The target is a PCRF domain-containing protein from Nitrospirota.

Target sequence, which may be one domain of the protein: MTNEDNVASELLGEITTLLNRFPKVLEHRAAEIEATGKDPELASKLAKGADAMRDSGNLYITWARHFAGLSEGTSDAADDEDESGTFDV

Starting nanobody (VHH), numbered sequentially along the chain: QVQLVETGGGLVQPGGSLKLSCAASGSLFRNSLMGWYRQAPGKQRELVATMASSGITKSEDSVKGRFTISRDNAKNTVYLQMNSLKPEDTAVYYCNAIRIGGGLLEYWGQGTQVTVSS

Computed backbone of the complex, before any changes:
């Protein structure tokens, strides 16, 4: 059961999945075009596009999580402060 | 194993400057969005600025014009230059690396303390 307090979190999960898939689609199409030998410049352009889309996806998710957290009053990141600073006992 | 190490924190007067450094492993540096977060006493951790692997930067509005993120690719290091520091900038500053890879992969440093006090 979903209430309005976690709609942004569920949507962000779906967006993350799609942002992971889209660059792979571009890479696949670049490989198909390269295999034809007919338009190597387009194949190269799509492969570089996939890299750019992956980079943009990381940026989007990070800031989308930030603003979703501000909207919901939650932390920007996983609340896992225990991973740092435990070795100095 | 620790993959991110922050340095450069300290005590500074209002209006002063500090430069933070975050050294990362080469593969983590090349494949991730690098970021700075901070956590003030009694508050939740908040995002400050990011540097994409492409070199694109973005900063939270509260620090725009005062903080600048930069990098040295040869040293696999990102920096946060903090100018015109205010008492409300007092926090532990954390370096972070994040990437999408079948889920969200996220790595944190141990943090470095910045204190702005007269």
């Amino acid at each position: 059961m979903t209430n309005e307090d976690n709609v942004a979190s569920e949507l962000l999960g779906e967006i993350t999945t799609l942002l992971n898939r889209f660059p792979k689609v571009l890479e696949h199409r670049a490989a198909e075009i390269e295999a034809t030998g007919k338009d190597p410049e387009l194949a190269s352009k799509l492969a570089k596009g996939a890299d750019a889309m992956r980079d943009s996806g990381n940026l989007y998710i990070t800031w989308a999580r930030h603003f979703a957290g501000l909207s919901e009053g939650t932390s920007d990141a996983a609340d896992d402060e225990d991973e740092s600073g435990t070795f100095d006992v | 194993q620790v993959q991110l190490v922050e340095t450069g924190g300290g005590l500074v007067q209002p209006g002063g400057s500090l430069k933070l450094s975050c050294a990362a492993s080469g593969s983590l540096f090349r494949n991730s969005l690098m970021g700075w977060y901070r956590q003030a006493p009694g508050k939740q951790r908040e995002l400050v600025a990011t540097m994409a692997s492409s070199g694109i930067t973005k900063s939270e509005d509260s620090v725009k014009g005062r903080f600048t993120i930069s990098r040295d690719n040869a040293k696999n290091t990102v920096y946060l230059q903090m100018n015109s520091l205010k008492p409300e900038d007092t926090a532990v500053y954390y370096c972070n690396a994040i990437r999408i890879g079948g889920g969200l992969l996220e790595y944190w440093g141990q943090g470095t303390q910045v204190t702005v006090s007269s």

All the structures and binding effects described here are computed, and none has been measured.

## Trial 1: Position 31

What does N31→D do in the binder's CDR1?

It ranks worse, so the starting nanobody remains the working design. N31 only grazes target N58, and with aspartate there the binder cannot be placed reliably on the target. So faint a contact does not explain the loss.

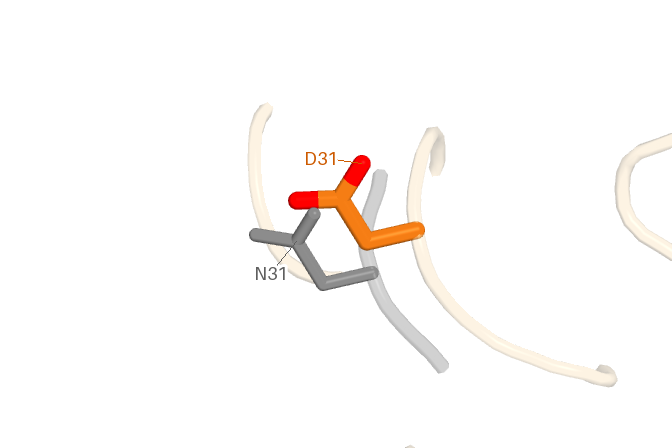
N31→D, with the old side chain gray and the new one orange; target residues, blue in the close-ups, are too distant to be drawn here. Only one of the repeated predictions is pictured each time, with dashes for its possible hydrogen bonds; the text goes by what most predictions agree on, which may be fewer bonds.

## Trial 2: Positions 53 and 106

What happens when S53→I in CDR2 is paired with E106→Y in CDR3?

The modelled interface improves, and both edits enter the working design. I53 keeps the backbone hydrogen bond to target D55 and replaces serine's side-chain hydrogen bond with packing. Y106 trades a salt bridge with target R65 for a hydrogen bond and also rests against target A78.

The binder shifts, bringing its I100 against target R54 and its Y107 against target E83, while some contacts with target D55, N58 and T62 are lost. This trial alone cannot divide the credit between the edits.

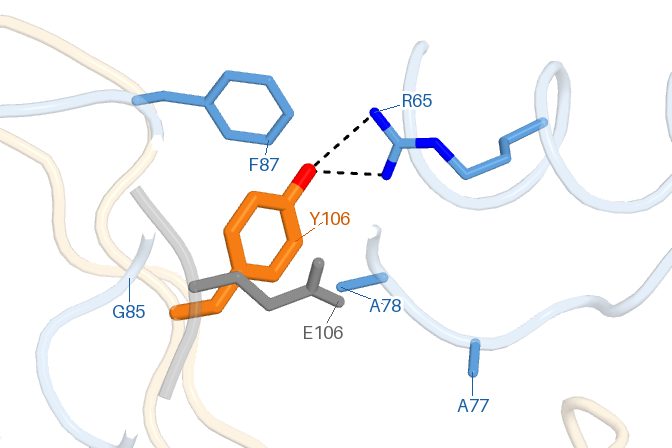
E106→Y, with target R65, A77, A78, G85 and F87.

## Trial 3: Positions 33, 54 and 105

How does the binder respond to L33→A, S54→I and L105→D, one edit in each CDR?

It becomes a far poorer predicted binder, with no dependable pose, and the edits are dropped. In the working design, L33 lies against target N58 and L59, the S54 backbone hydrogen-bonds to target D55, and L105 has no lasting contact. Alanine may be too short to fill leucine's place, though either of the other edits could also be responsible.

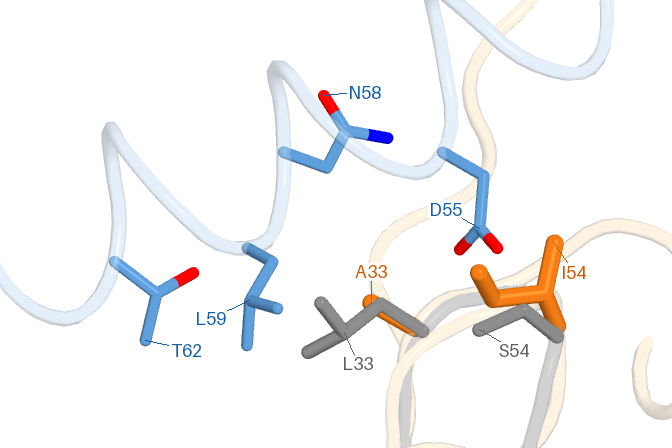
L33→A and S54→I laid onto the earlier pose, with target D55, N58, L59 and T62.

## Trial 4: Positions 33, 52 and 105

What comes of L33→M together with A52→N and L105→H?

This set ranks far worse and is not kept. Methionine replaces the leucine that meets target N58 and L59, while asparagine adds polar bulk where A52 just brushes target D55 and L59. Histidine replaces a leucine with no regular target partner. Crowding near target L59 is one possible cause, but the variant's placement is too uncertain to reveal its contacts.

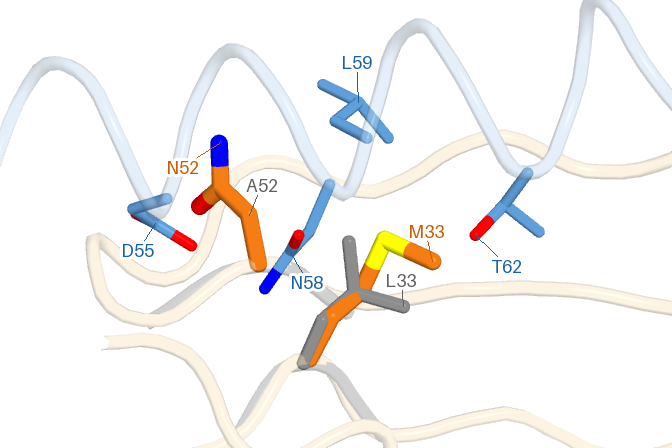
L33→M and A52→N laid onto the earlier pose, with target D55, N58, L59 and T62.

## Trial 5: Positions 52, 100 and 106

How does A52→N fare alongside the CDR3 edits I100→W and Y106→D?

The three are predicted to destabilize the complex greatly, and the working design stands. Before the edits, A52 skims target D55 and L59, I100 leans on target D51 and R54, and Y106 engages target R65 and A78. Afterward no convincing pose emerges. Added bulk at 52 or 100 could be at fault, as could losing the ring at 106.

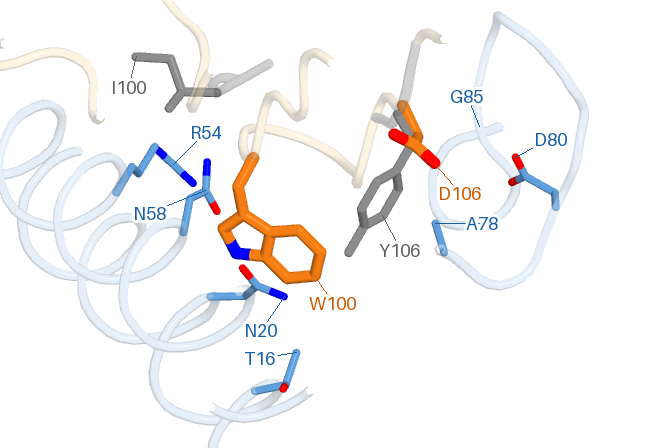
Y106→D and I100→W laid onto the earlier pose, with target residues including N20, R54, N58 and A78.

## Trial 6: Position 104

What is the effect of L104→R in CDR3?

The modelled interface deteriorates sharply, so leucine stays. L104 sits against target T16 and I61, both in helices, whereas the arginine variant has no reliable placement. A charged group is costly to bury against a side chain like isoleucine, which suggests that this spot prefers a nonpolar residue.

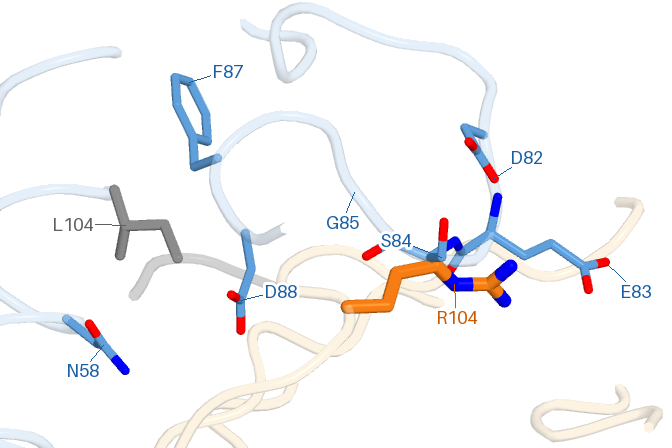
L104→R laid onto the earlier pose, with target residues including N58, D82, E83 and D88.

## Trial 7: Position 106

What if Y106→E restores the starting glutamate by itself?

The variant ranks far worse, and tyrosine is retained. The hydrogen bond to target R65 and the packing against target A78 give way to an uncertain pose. Glutamate does pair with target R65 in the starting design, but with I53 present tyrosine is strongly favored, perhaps because it offers a broad ring as well as a polar tip.

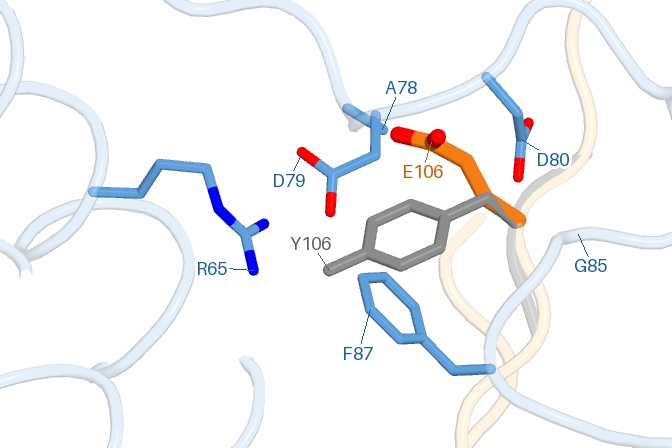
Y106→E laid onto the earlier pose, with target residues including R65, A78, D79 and D80.

## Trial 8: Position 98

What does I98→F change near the base of CDR3?

It yields a better predicted binder and is carried forward. I98 scarcely reaches target N58 and T62, while F98 presses against target N58 and I61. The larger ring probably fills space beside the target helix.

As the pose adjusts, binder L33 regains target T62, binder S54 recovers its side-chain hydrogen bond to target D55, and binder I100 meets target N20. Packing against the target's loop residues A78 and E83 is lost.

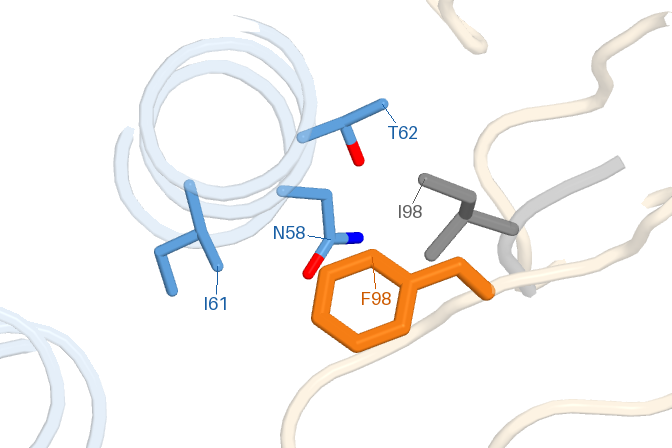
I98→F, with target N58, I61 and T62.

## Trial 9: Positions 58, 99 and 101

What follows from K58→M in CDR2, combined with R99→Q and G101→A in CDR3?

The combination is predicted to stabilize the complex, and all three edits join the working design. M58 lies against target W63 as lysine does, but without the charge. Position 99 stays in faint contact with target N58. A101 loses glycine's backbone hydrogen bonds to target N20 and K24, and only brushes the former.

In the shifted pose, the backbone of binder G102 bonds to target N20 instead. Binder I100 exchanges target R54 for I61, and binder R45 forms a salt bridge with target D80. No single edit can be credited from this comparison.

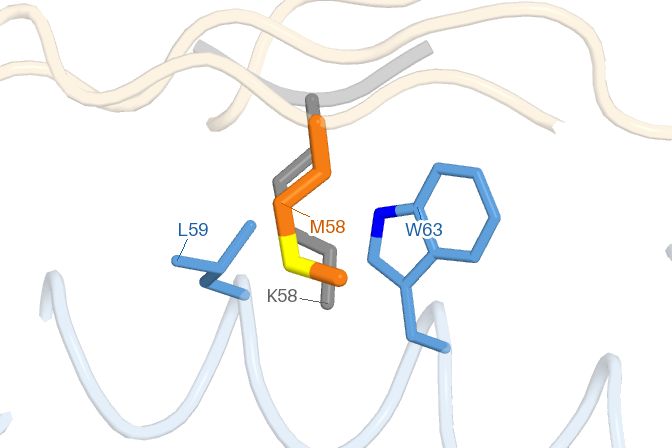
K58→M, with target L59 and W63.

## Trial 10: Positions 53, 99 and 106

How do the reversions I53→S and Q99→R combine with Y106→D?

They rank worse and are set aside. S53 hydrogen-bonds to target D55 in place of packing, R99 remains at the fringe of target N58, and D106 turns the hydrogen bond with target R65 into a salt bridge. The binder moves, separating its R45 from target D80. The new polar contacts apparently fail to make up for what is lost, though the responsible edit is unclear.

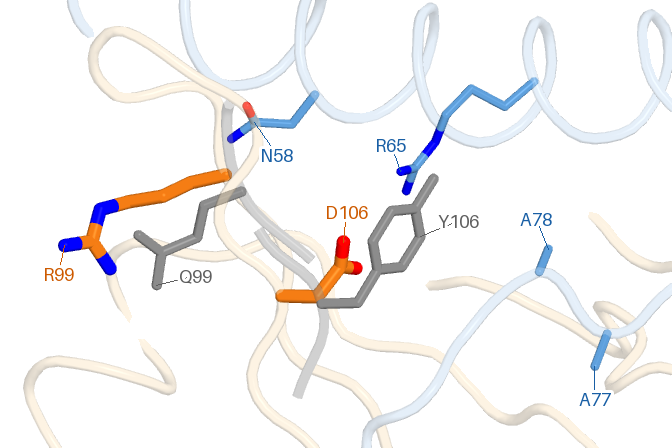
Y106→D and Q99→R, with target N58, R65, A77 and A78.

## Trial 11: Position 58

What happens when M58→K alone brings back lysine?

The result is a far poorer predicted binder, so methionine remains. M58 rests on target W63, and with lysine the complex has no trustworthy pose. Lysine does make this contact in earlier designs, so its effect may depend on the rest of the binder. In this setting, an uncharged side chain seems much better suited to the tryptophan ring.

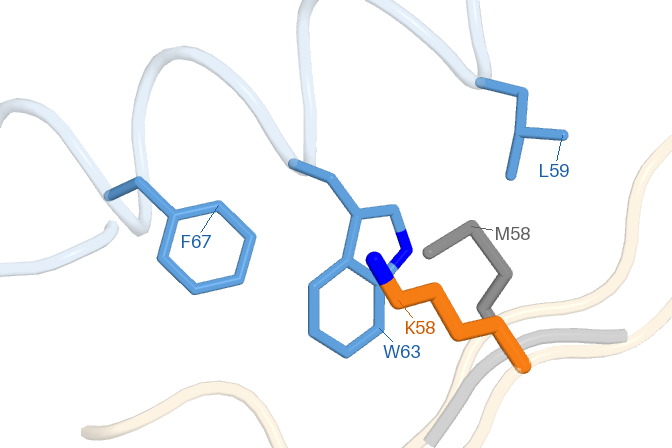
M58→K laid onto the earlier pose, with target L59, W63 and F67.

## Trial 12: Positions 33, 101 and 107

What do L33→F, A101→N and Y107→I do together?

The modelled interface deteriorates greatly, and none is adopted. F33 touches target N58, L59 and T62, just as leucine does. N101 loses a light touch on target N20, and I107 grazes target G85 but no longer S84.

Elsewhere, binder F98 parts from target I61. Binder I100 leaves target L19, and its backbone hydrogen bond to target N58 gives way to packing. The ring at 33 might be displacing CDR3, but the two edits within that loop could do so too.

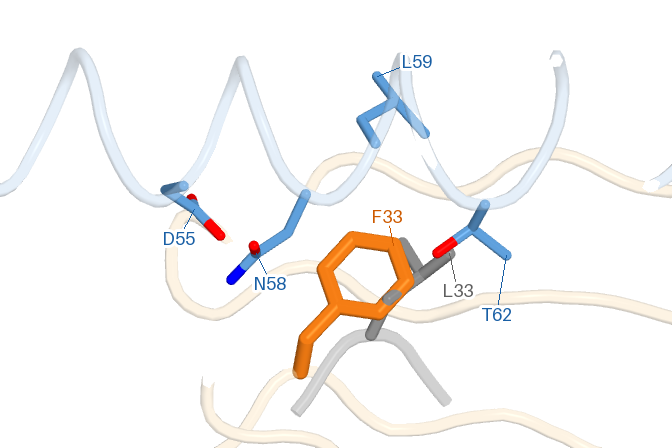
L33→F, with target D55, N58, L59 and T62.

## Trial 13: Position 53

How does the binder take I53→L, an exchange of isomers?

It ranks about the same, and the working design keeps isoleucine. Leucine preserves both the packing and the backbone hydrogen bond with target D55, so the position of the branch seems to matter little. Binder I56 gains contact with target L59, while binder R45 loses its salt bridge to target D80 and binder S54 its side-chain bond to target D55.

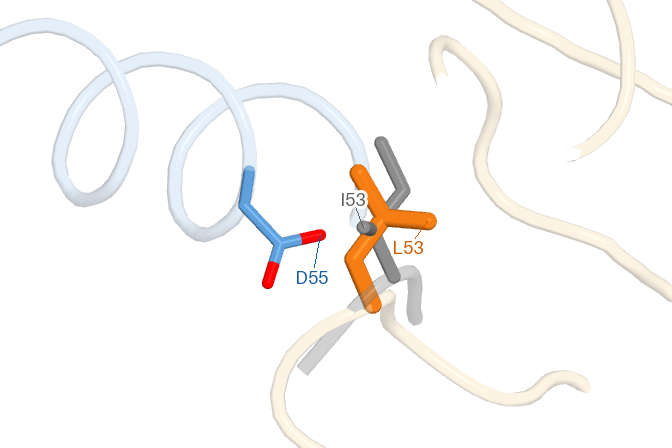
I53→L, with target D55.

## Trial 14: Positions 58 and 106

What results from pairing M58→L with Y106→D?

The pair is predicted to destabilize the complex and is left out. L58 keeps target W63 and adds target L59, while D106 makes a salt bridge to target R65 in place of tyrosine's hydrogen bond. The pose changes, and binder F98 takes over from L104 in packing against that arginine. Binder R45 and G102 lose their bonds to target D80 and N20, respectively. On this evidence alone, either edit could carry the cost.

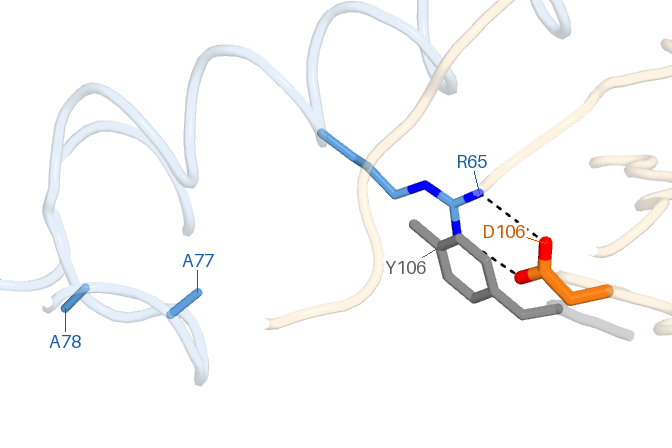
Y106→D, with target R65, A77 and A78.

## Trial 15: Positions 50, 100 and 104

Where do T50→S, I100→F and L104→D leave the binder?

They make it a poorer predicted binder, and the working design is unchanged. S50 retains threonine's hydrogen bond and packing with target W63. F100 swaps target L19 for T16 and keeps its other partners. D104 gains a salt bridge to target R65 but gives up leucine's packing against target I61 and R65. The binder also shifts, parting its R45 from target D80. A penalty for charge at 104 would agree with trial 6, although that edit is not isolated here.

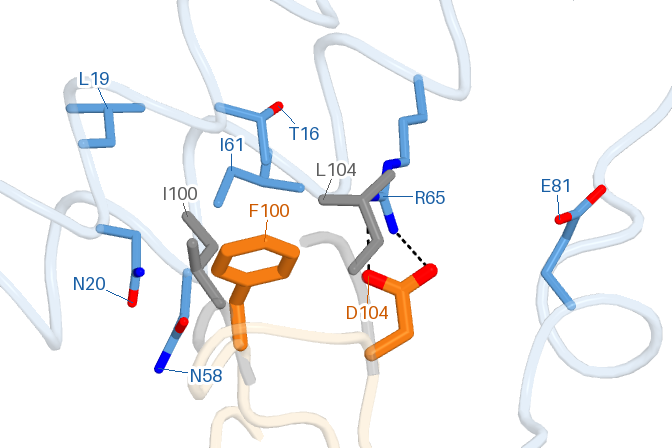
I100→F and L104→D, with target residues including T16, L19, N20, I61 and R65.

## Trial 16: Position 58

What does M58→L do on its own?

Predicted binding is essentially unchanged, and methionine stays in the working design. Leucine contacts target L59 as well as W63, while binder R45 loses target D80. Both nonpolar residues therefore appear to suit position 58. The result also points to Y106→D as the harmful edit in trial 14, at least when L58 is present.

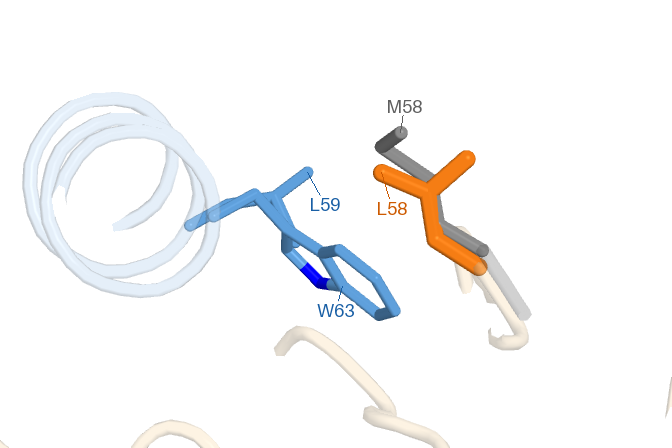
M58→L, with target L59 and W63.

## Trial 17: Position 103

How does CDR3 respond to G103→P?

The design ranks worse, so glycine is kept. Neither residue holds a steady contact with the target, but the neighboring binder residue L104 stops packing against target R65. Proline restricts the backbone far more than glycine, and may hinder the loop shape that positions this leucine.

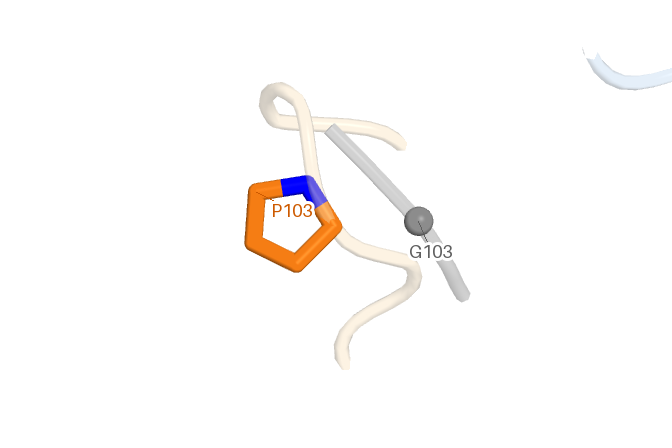
G103→P, with the old binder laid onto the new pose and no target residue near enough to be drawn.

## Trial 18: Positions 98 and 107

What happens when F98→G and Y107→Q replace two aromatic residues?

The modelled interface deteriorates, and both edits are discarded. Glycine loses the ring's packing against target N58 and I61, retaining only a trace of contact with the former. Q107 loses tyrosine's light touch on target S84 and G85.

In the altered pose, binder R45 and A101 gain backbone hydrogen bonds to target D76 and N20, respectively, while binder I100 leaves target L19. The space left at 98 is a plausible cause, but the edit at 107 may contribute.

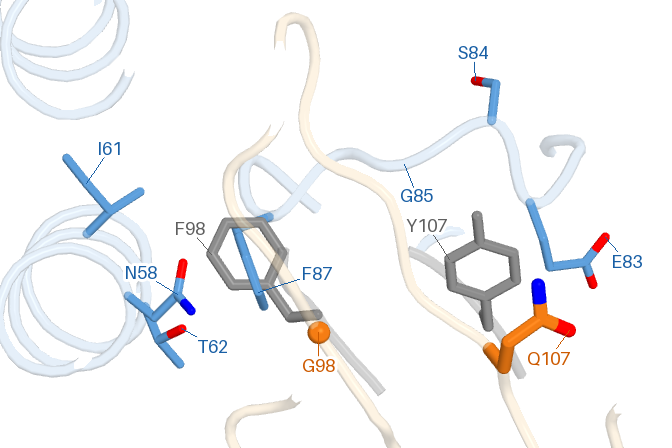
F98→G and Y107→Q, with target residues including N58, I61, S84 and G85.

## Trial 19: Positions 53, 98 and 99

What is the combined effect of I53→H, F98→L and Q99→S?

The variant ranks far worse and is not carried forward. H53 keeps the backbone hydrogen bond to target D55 but loses the packing. L98 reaches target N58 but not I61, and S99, like glutamine, hardly meets target N58.

Binder I100 moves from target N20 toward T16 and G57, and binder G102 and R45 lose their bonds to target N20 and D80. Thinner packing at 53 and 98 may explain the drop, though the three edits cannot be separated.

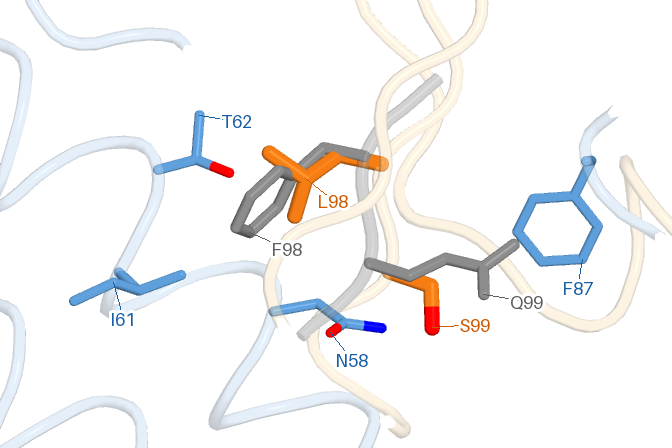
F98→L and Q99→S, with target N58, I61, T62 and F87.

## The resulting design

Which design ranks best overall?

It is the working design from trial 9, carrying S53→I, K58→M, I98→F, R99→Q, G101→A and E106→Y. It ranks far better than the starting nanobody, and its interface is predicted with confidence.

Final sequence: QVQLVETGGGLVQPGGSLKLSCAASGSLFRNSLMGWYRQAPGKQRELVATMAISGITMSEDSVKGRFTISRDNAKNTVYLQMNSLKPEDTAVYYCNAFQIAGGLLYYWGQGTQVTVSS

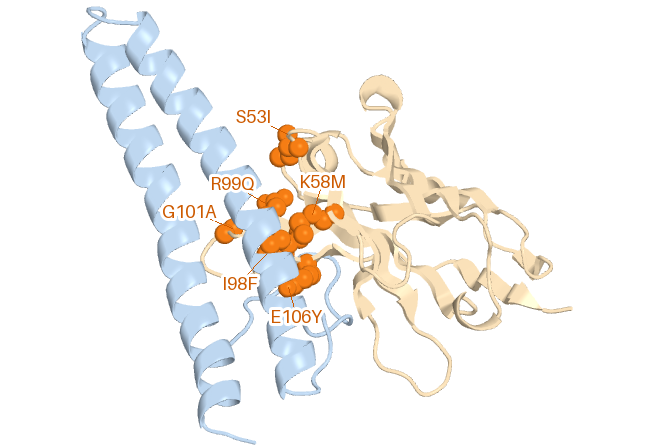
The whole final complex, with the target pale blue, the binder pale orange and the side chains that differ from the start as orange spheres.

## What the predictions favor

What does this target want from a binder?

The predictions favor uncharged side chains packed along the target's helical surface from D55 to H66, supported by hydrogen bonds. Single edits give the clearest guidance. At binder position 58, methionine or leucine suits target W63. At 98, phenylalanine reaches target N58 and I61 and outranks isoleucine. Leucine is favored at 104, against target I61 and R65, and tyrosine at 106, hydrogen-bonded to target R65.

Position 53 accepts isoleucine or leucine beside target D55. Binder L33 covers target N58, L59 and T62, and binder I100 spans target L19, N20 and I61, but these two are edited only in combinations, so their needs are less certain. Binder T50, S54 and G102 add hydrogen bonds. The framework contributes as well, with the unedited L47 and E60 lying against target W63 and H66.

What should a binder avoid?

The predictions disfavor lysine at 58, arginine at 104 and acidic residues at 106, even where a salt bridge to target R65 forms. They also disfavor aspartate at 31 and proline at 103, although those positions make little or no direct contact. A salt bridge is a weak guide by itself here: the one between binder R45 and target D80 can disappear with little change in predicted binding.